# Shaping a minibinder against a DUF6334 family protein

The target was a DUF6334 family protein from Alphaproteobacteria.

Target sequence: MSGLQFDWEAVAHKAVLQVMGRNERRMSDGSLSWDALALTVGDNAVVLTVTADTDEIVVCHEPVPRCEDWLVVPALADAVGKRLGWCWVATNYLGYRDSFTLALGDVAPDALEPRLTFLAEGCSLSCFNLTPRNA

Starting minibinder sequence: MSELEKKIREALSKGDFGALIHIMPGPRESELRVLVLIPKSVEDPEKIVERIIEEIKKVVPNAKVLSVELANTRGGNREVFSILFEV

The predicted pose of the binder on its target:
Amino acid sequence: MSGLQFDWEAVAHKAVLQVMGRNERRMSDGSLSWDALALTVGDNAVVLTVTADTDEIVVCHEPVPRCEDWLVVPALADAVGKRLGWCWVATNYLGYRDSFTLALGDVAPDALEPRLTFLAEGCSLSCFNLTPRNA
Amino acid sequence: MSELEKKIREALSKGDFGALIHIMPGPRESELRVLVLIPKSVEDPEKIVERIIEEIKKVVPNAKVLSVELANTRGGNREVFSILFEV
């Protein structure tokens, strides 16, 4: 079973309505981390979590989280309103499935261009914006 | 393609690049994408990328670099390069 626990077609081409996170922390180097993240799509969400034993990423399709410990993530607001394109559950060079990468586009080529990578590290998630620097 | 990815992973796992390296399929069947995540404290990250490309070409001699893109990683702790290969 891949880290992707559902058929991506259930959310492909749909707009991200909000990004929510659990237990956001600012690390000493200034970067942000979360215990879990959710990209809301309609009444459901793409929910990213980390397997504690292996630091591997798990991606589920669940109802939008309604617990008070899930808060909007302003640092990822640029994803709001964009449509989900292709996704990748990537294996690092040591064999761990520690990343989930997203395209944010409805049609090619944008639908095939990676734009966000979520990394599982230290039992938490970080996110990297992959938009080319000089774009 | 999965056998090729395994071969590349094995070759790279023996190196010390100071980077996290993710291997994934590219947009086309004949393509492979490699993401290289390098701590922002590294002075010359392009040299690490060049070394990774060299190591990949050693095990996939016909690999052809189609593009190397530096990602905009504001607020993150790593520089991210996206390398697209024709394999």

All structures and binding effects described here were computed by a model, and none is an experimental measurement.

## The binder's strands and the target's sheet

The first variant was M24L+A71S+R78Y. Binder Met24 had packed on target Trp88 and binder Ala71 on target Leu130, while binder Arg78 had formed a salt bridge with target Glu121 and rested on Phe128. The variant scored below the starting design, which remained the incumbent, the best design so far. The model could not place it reliably, so its new contacts were unknown. Removing the charged partner of Glu121 was one possible cause.

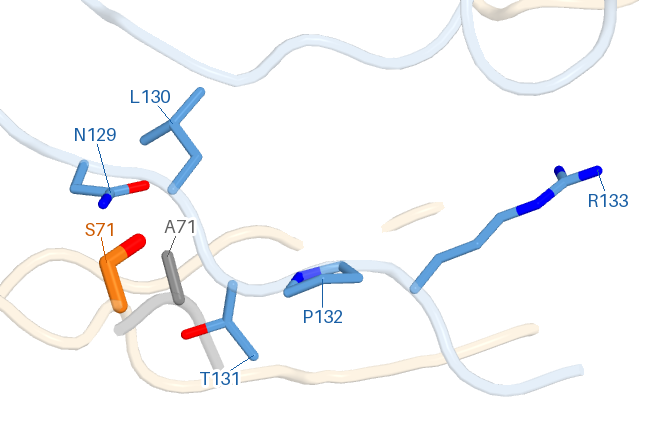
A71S near target Asn129 to Arg133, with the old side chain in gray, the new one in orange and target residues in blue. Dashes in these pictures mark polar contacts in a single prediction; the text follows the consensus of the predictions, so the two can differ.

L12Q+R78E+E79Y replaced binder Leu12, which lay against target Tyr93, along with binder Arg78 and Glu79, which were paired with target Glu121 and Arg133. Predicted binding was reduced, again without a trustworthy arrangement of the two chains. Both salt bridges had lost their complementary charge, and an acid at position 78 might have repelled target Glu121.

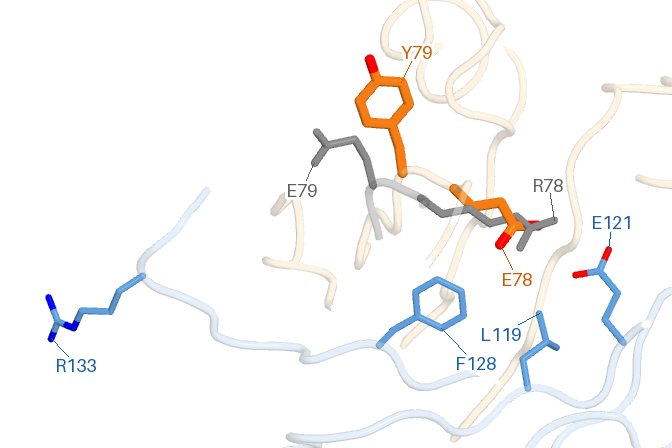
R78E and E79Y with target Leu119, Glu121, Phe128 and Arg133.

H22T changed a binder histidine that packed on target Ala90, Asn92 and Ser99 and hydrogen-bonded to Asp98. Predicted binding was essentially unchanged, and the starting design stayed in place. Threonine kept only the Ala90 contact, while binder Met24 gained one with target Thr101. The histidine's other interactions apparently contributed little, or were compensated for.

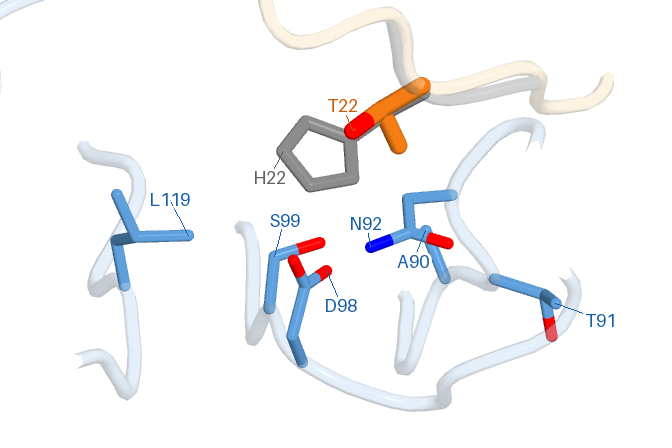
H22T near target Ala90, Asn92, Asp98 and Ser99.

In L37F+N72D, the original binder Leu37 had touched target Phe128, and binder Asn72 had shared a backbone hydrogen bond with target Thr131. This variant scored far above the starting design and became the incumbent. Binder Phe37 reached target Thr117 as well as Phe128. Binder Asp72 kept the Thr131 bond, added one from its backbone to target Asn129, and packed on Arg133. A larger ring may have filled the space over the sheet, and an acid may have suited the nearby arginine, but their contributions could not be separated.

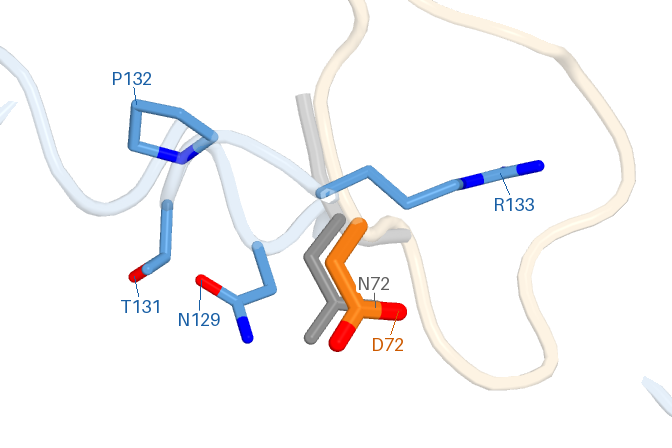
N72D beside target Asn129, Thr131, Pro132 and Arg133.

## The loop at Phe128 and the patch around Asp98

G76Q added a side chain to a binder loop where glycine had only grazed target Ser31 and Phe128. Predicted binding was improved, and the mutation was carried forward. Glutamine packed on target Cys127 and Phe128 and hydrogen-bonded to the Cys127 backbone. The gain belonged to this one mutation, probably because glutamine was long enough to cover the surface and carried an amide that could pair with exposed backbone.

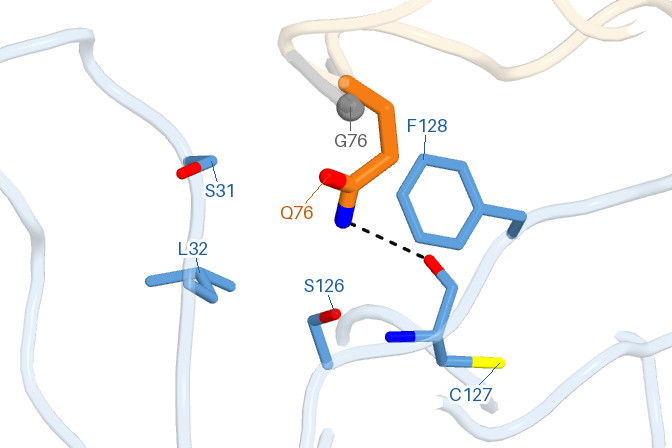
G76Q near target Ser31, Cys127 and Phe128.

Next came H22K+I23V+R33Y+N77S. Binder His22 had hydrogen-bonded to target Asp98 and Ser99, and binder Ile23 had brushed target Ala90 and Thr91. Binder Arg33 had paired with target Glu113 and packed on Pro114, while binder Asn77 had hydrogen-bonded to target Asp29.

The variant outperformed the incumbent in silico, and all four mutations were kept. Binder Lys22 formed a salt bridge with target Asp98, bonded to the Thr91 backbone and packed on Ala90 and Ser99. Binder Tyr33 lay against target Trp88 and Pro114, whereas binder Val23 and Ser77 made little or no contact. Binder Arg9 lost its hold on target Thr91 and Asn92. Lysine, more reliably charged than histidine, was a plausible source of the gain.

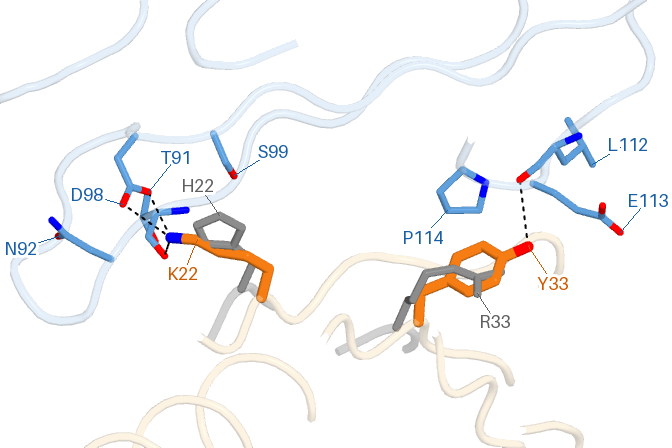
H22K and R33Y with target Thr91, Asp98, Ser99, Glu113 and Pro114.

K22R+A71V+R78M altered that lysine, binder Ala71 against target Leu130, and binder Arg78 against target Glu121 and Phe128. Predicted binding was sharply reduced. Binder Arg22 preserved the Asp98 salt bridge but not the bond to target Thr91, and binder Val71 still touched Leu130. Binder Met78 packed on Phe128 but had no charge to offer Glu121. That missing salt bridge was a likely contributor, although weakened contacts at binder Leu20, Asp72 and Val80 suggested a broader disturbance.

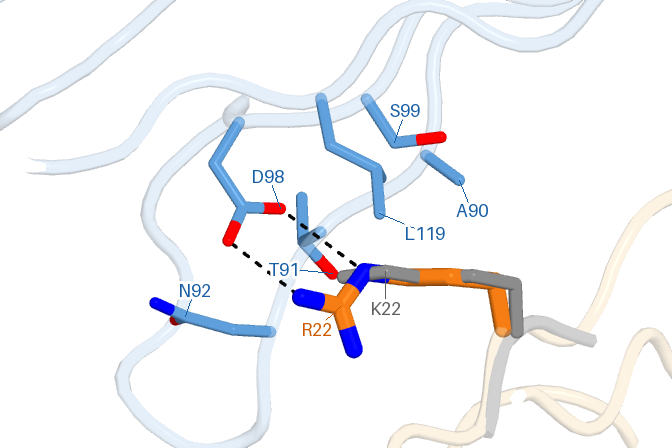
K22R near target Ala90, Thr91, Asn92, Asp98 and Ser99.

## The target's tail and the surface from Trp88 to Pro114

S67R+L70P+A71S began from binder Ser67, which had no stable partner, Leu70, which packed on target Arg133 and shared a backbone bond with it, and Ala71, which touched target Leu130. It scored above the incumbent and replaced it. Binder Arg67 formed a salt bridge with target Glu113, binder Pro70 retained both Arg133 interactions, and binder Ser71 hydrogen-bonded to the Leu130 backbone. The added polar contacts or a stiffer backbone could have helped, even though binder Glu69 now sat near the like-charged Glu113.

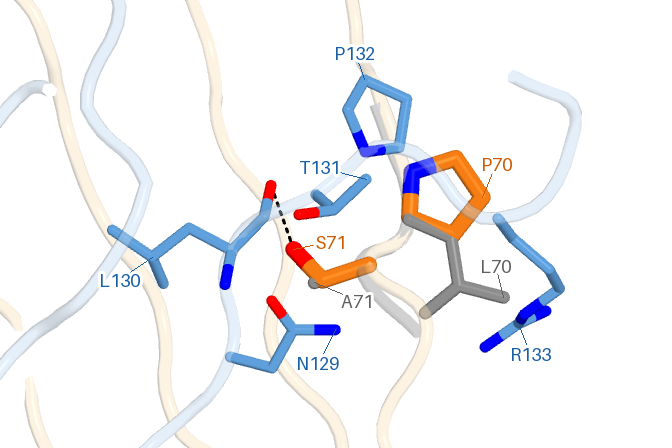
A71S and L70P along target Asn129 to Arg133.

M24L was then tested alone, at a binder methionine that now packed on target Trp88 and Thr101. The variant scored level with the incumbent and was not adopted. Leucine maintained both contacts, so either hydrophobic side chain seemed adequate. Since A71S had also appeared in an improved design, suspicion for the first variant's decline fell mainly on R78Y, though the backgrounds differed.

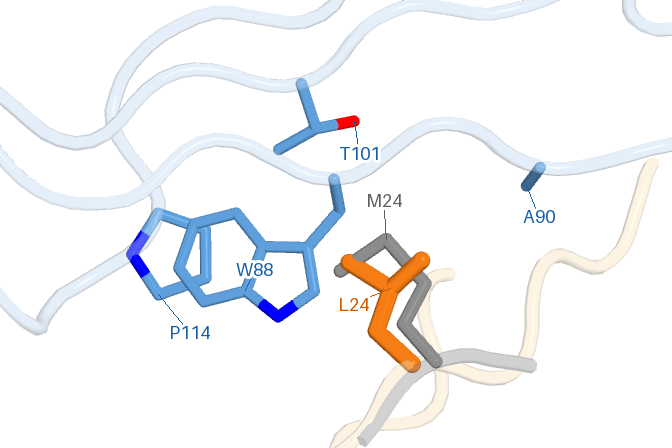
M24L with target Trp88, Ala90, Thr101 and Pro114.

Y33R+S77N restored two starting residues. Binder Tyr33 had packed on target Trp88 and Pro114 and hydrogen-bonded to Glu113 and the Leu112 backbone, while binder Ser77 had skimmed target Asp29, Ser31 and Phe128. Predicted binding was about the same, and the incumbent stood. Binder Arg33 regained its Glu113 salt bridge and kept the Pro114 contact, and binder Asn77 bonded to Asp29 again. The two pairs appeared interchangeable, pointing toward H22K or I23V as the source of the earlier four-mutation gain.

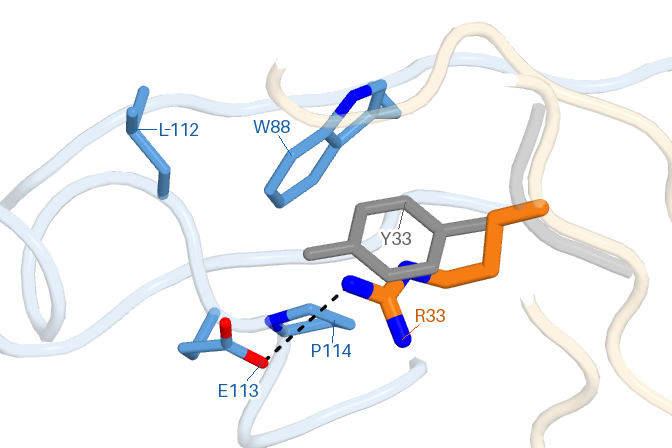
Y33R near target Trp88, Leu112, Glu113 and Pro114.

Y33V+P70Q changed the same tyrosine together with binder Pro70, the partner of target Arg133. It underperformed the incumbent in silico by a wide margin. Binder Gln70 retained proline's contacts, but binder Val33 had no lasting contact with the target. Valine was probably too short to reach the surface that tyrosine and arginine had both covered, although an effect of losing proline could not be excluded.

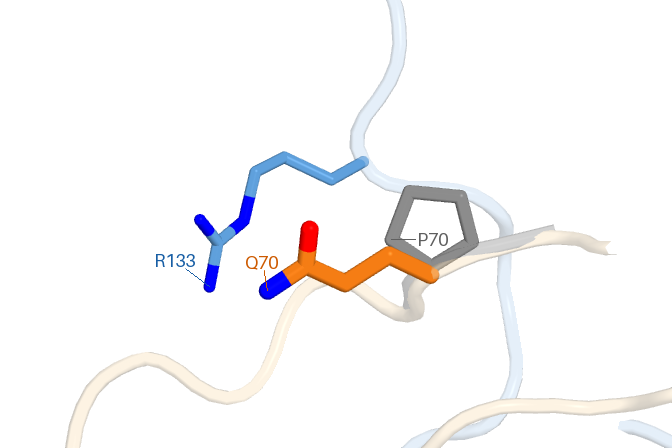
P70Q beside target Arg133.

## The acidic rim and the hydrophobic center

L20K+E69I+V80L involved binder Leu20 on target Leu119, binder Glu69 on target Pro132 and near Glu113, and binder Val80 on target Phe128 and Leu130. The variant scored below the incumbent. Binder Lys20 gained a salt bridge with target Glu121, and binder Ile69 kept the Pro132 contact without the charge repulsion. However, binder Leu80 no longer touched Phe128, and binder Lys22, Tyr33 and Arg67 each lost a polar contact. These losses may have outweighed the better charge matching.

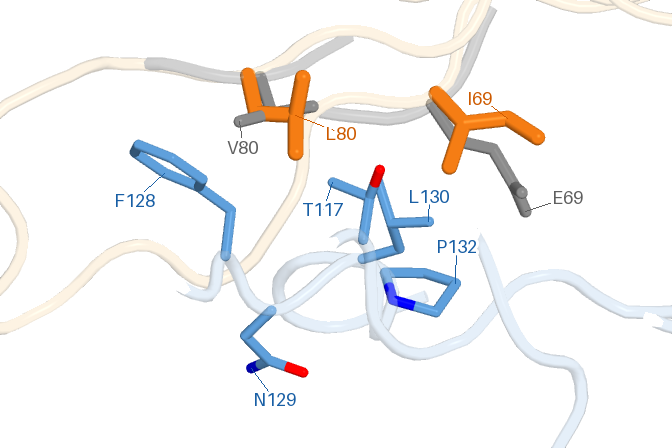
V80L and E69I with target Phe128, Leu130 and Pro132.

R9W+R67K+E69H+P70N replaced binder Arg9, only loosely touching target Thr91, and binder Arg67, Glu69 and Pro70, which met target Glu113, Pro132 and Arg133, respectively. Predicted binding was effectively unchanged, so none was retained. Binder Trp9 packed on target Asn92, His69 bonded to the target's Leu130 backbone, and Asn70 kept the backbone link to Arg133. The salt bridges from binder positions 67 and 79 disappeared. Contacts along this edge could apparently be traded for others, and proline was not indispensable.

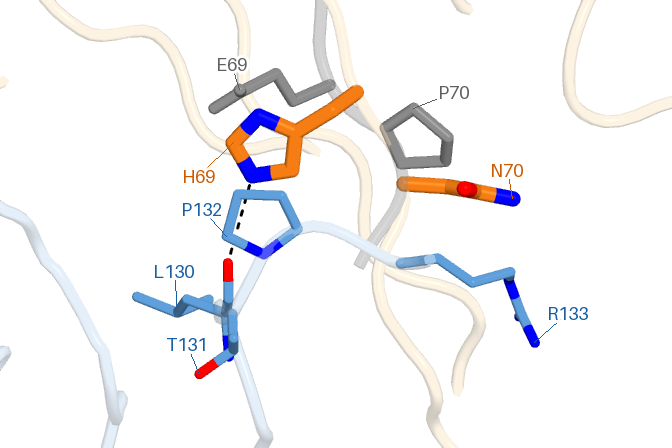
P70N and E69H along target Leu130 to Arg133.

In K22L+M24Q+R67S, the outgoing binder residues were Lys22, paired with target Asp98, Met24, packed on target Trp88 and Thr101, and Arg67, paired with target Glu113. The variant scored far below the incumbent. Binder Leu22 touched only target Ser99, and Ser67 had no regular partner. Binder Gln24 stayed on Trp88 and hydrogen-bonded to Thr101, while binder Tyr33 lost both hydrogen bonds. Removing two salt bridges while making a packing residue polar probably compounded the cost.

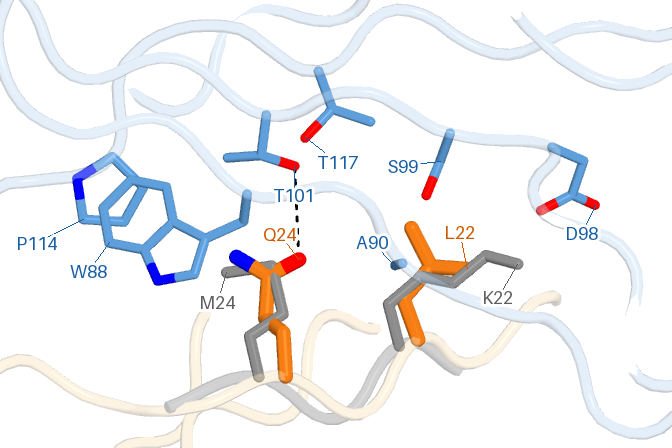
K22L and M24Q near target Trp88, Asp98, Ser99 and Thr101.

R9I+K22Q+E79R+V80I changed binder Arg9 at the fringe of target Thr91, binder Lys22 and Glu79 in their salt bridges with target Asp98 and Arg133, and binder Val80 on target Phe128 and Leu130. Predicted binding was reduced. Binder Ile9 found target Tyr93, and Ile80 preserved valine's contacts. Binder Gln22 bonded to target Ser99 in place of Asp98 and Thr91, while Arg79 drifted free of the target. Neutralizing position 22 or placing a positive charge near Arg133 could each have been responsible.

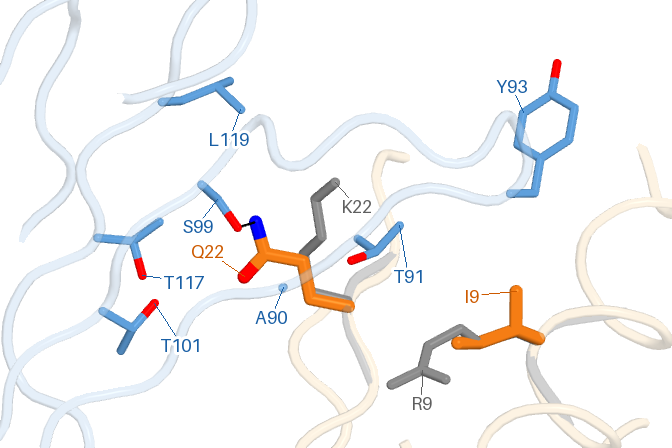
K22Q and R9I with target Ala90, Thr91, Tyr93 and Ser99.

L20I+E79D made conservative changes to binder Leu20, on target Leu119, and binder Glu79, paired with target Arg133. It scored on a par with the incumbent, which stayed. Both new side chains made only glancing contact, and binder Phe37 picked up Leu119. The Arg133 salt bridge again seemed dispensable, perhaps because exposed ion pairs compete with water.

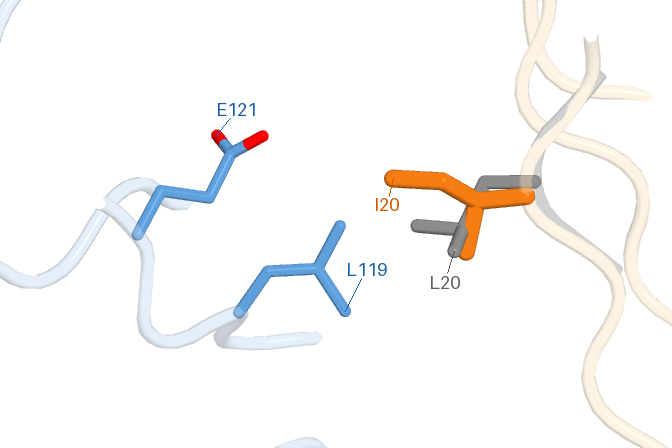
L20I beside target Leu119 and Glu121.

## Revisiting the tail, the loop and Asp98

P70W+S77Y put aromatic rings in place of binder Pro70, against target Arg133, and binder Ser77, lightly touching target Asp29, Ser31 and Phe128. The variant underperformed the incumbent in silico. Binder Trp70 kept the Arg133 interactions, and binder Tyr77 packed on Phe128 and hydrogen-bonded to target Glu121 and Ser126. Binder Gln76 shifted from target Asn129 toward Cys127. The contacts did not explain the decline.

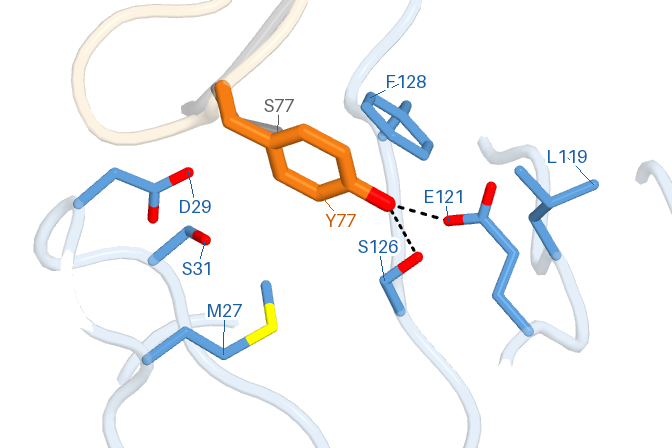
S77Y near target Asp29, Ser31, Glu121, Ser126 and Phe128.

K22L+E69L+Q76L substituted leucine for binder Lys22 at target Asp98 and Thr91, binder Glu69 at target Pro132, and binder Gln76, which packed on target Phe128 and Asn129 and bonded to the Asn129 backbone. Predicted binding was reduced. The leucines still packed on target Ala90 and Ser99, Pro132, and Phe128, respectively, but the polar interactions of positions 22 and 76 were gone. Hydrophobic contact alone seemed an inadequate replacement.

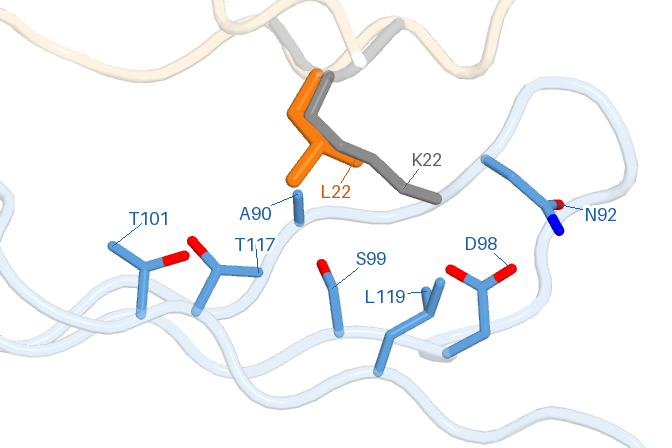
K22L with target Ala90, Asn92, Asp98 and Ser99.

## What this target wants from a binder

The best design was the incumbent established by S67R+L70P+A71S, which also carried L37F+N72D, G76Q and H22K+I23V+R33Y+N77S. It scored far above the starting design, and its interface was predicted with confidence.

Final minibinder sequence: MSELEKKIREALSKGDFGALIKVMPGPRESELYVLVFIPKSVEDPEKIVERIIEEIKKVVPNAKVLRVEPSDTRGQSREVFSILFEV

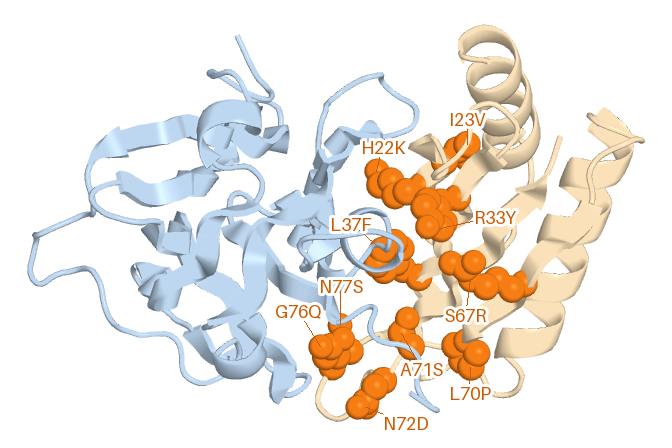
The final complex, with the target in pale blue, the binder in pale orange and side chains that differ from the start as orange spheres.

The predictions favored a hydrophobic center with well-placed polar groups around it. That center had binder Phe37 on target Thr117 and Phe128, binder Val80 on Phe128 and Leu130, and methionine or leucine at binder position 24 on Trp88 and Thr101. Position 33 accepted tyrosine or arginine, both long enough to reach target Glu113 and Pro114.

The favored charges were binder Lys22 facing target Asp98 and binder Arg78 facing target Glu121. Every variant that replaced either scored lower, even with arginine at 22, although each also carried other mutations. Along the target's tail, the predictions favored binder Asp72, which arrived with Phe37 in the largest gain, and Gln76, the only mutation shown to help on its own. Both bonded to the target in this stretch. Binder positions 9, 67, 69, 70 and 79 appeared more forgiving.

The predictions argued against removing those two positive charges, shortening position 33 to valine, replacing Gln76 with leucine, or adding bulky rings at 70 and 77 together. Most of these warnings rested on combined mutations, and extra contacts alone did not guarantee better predicted binding.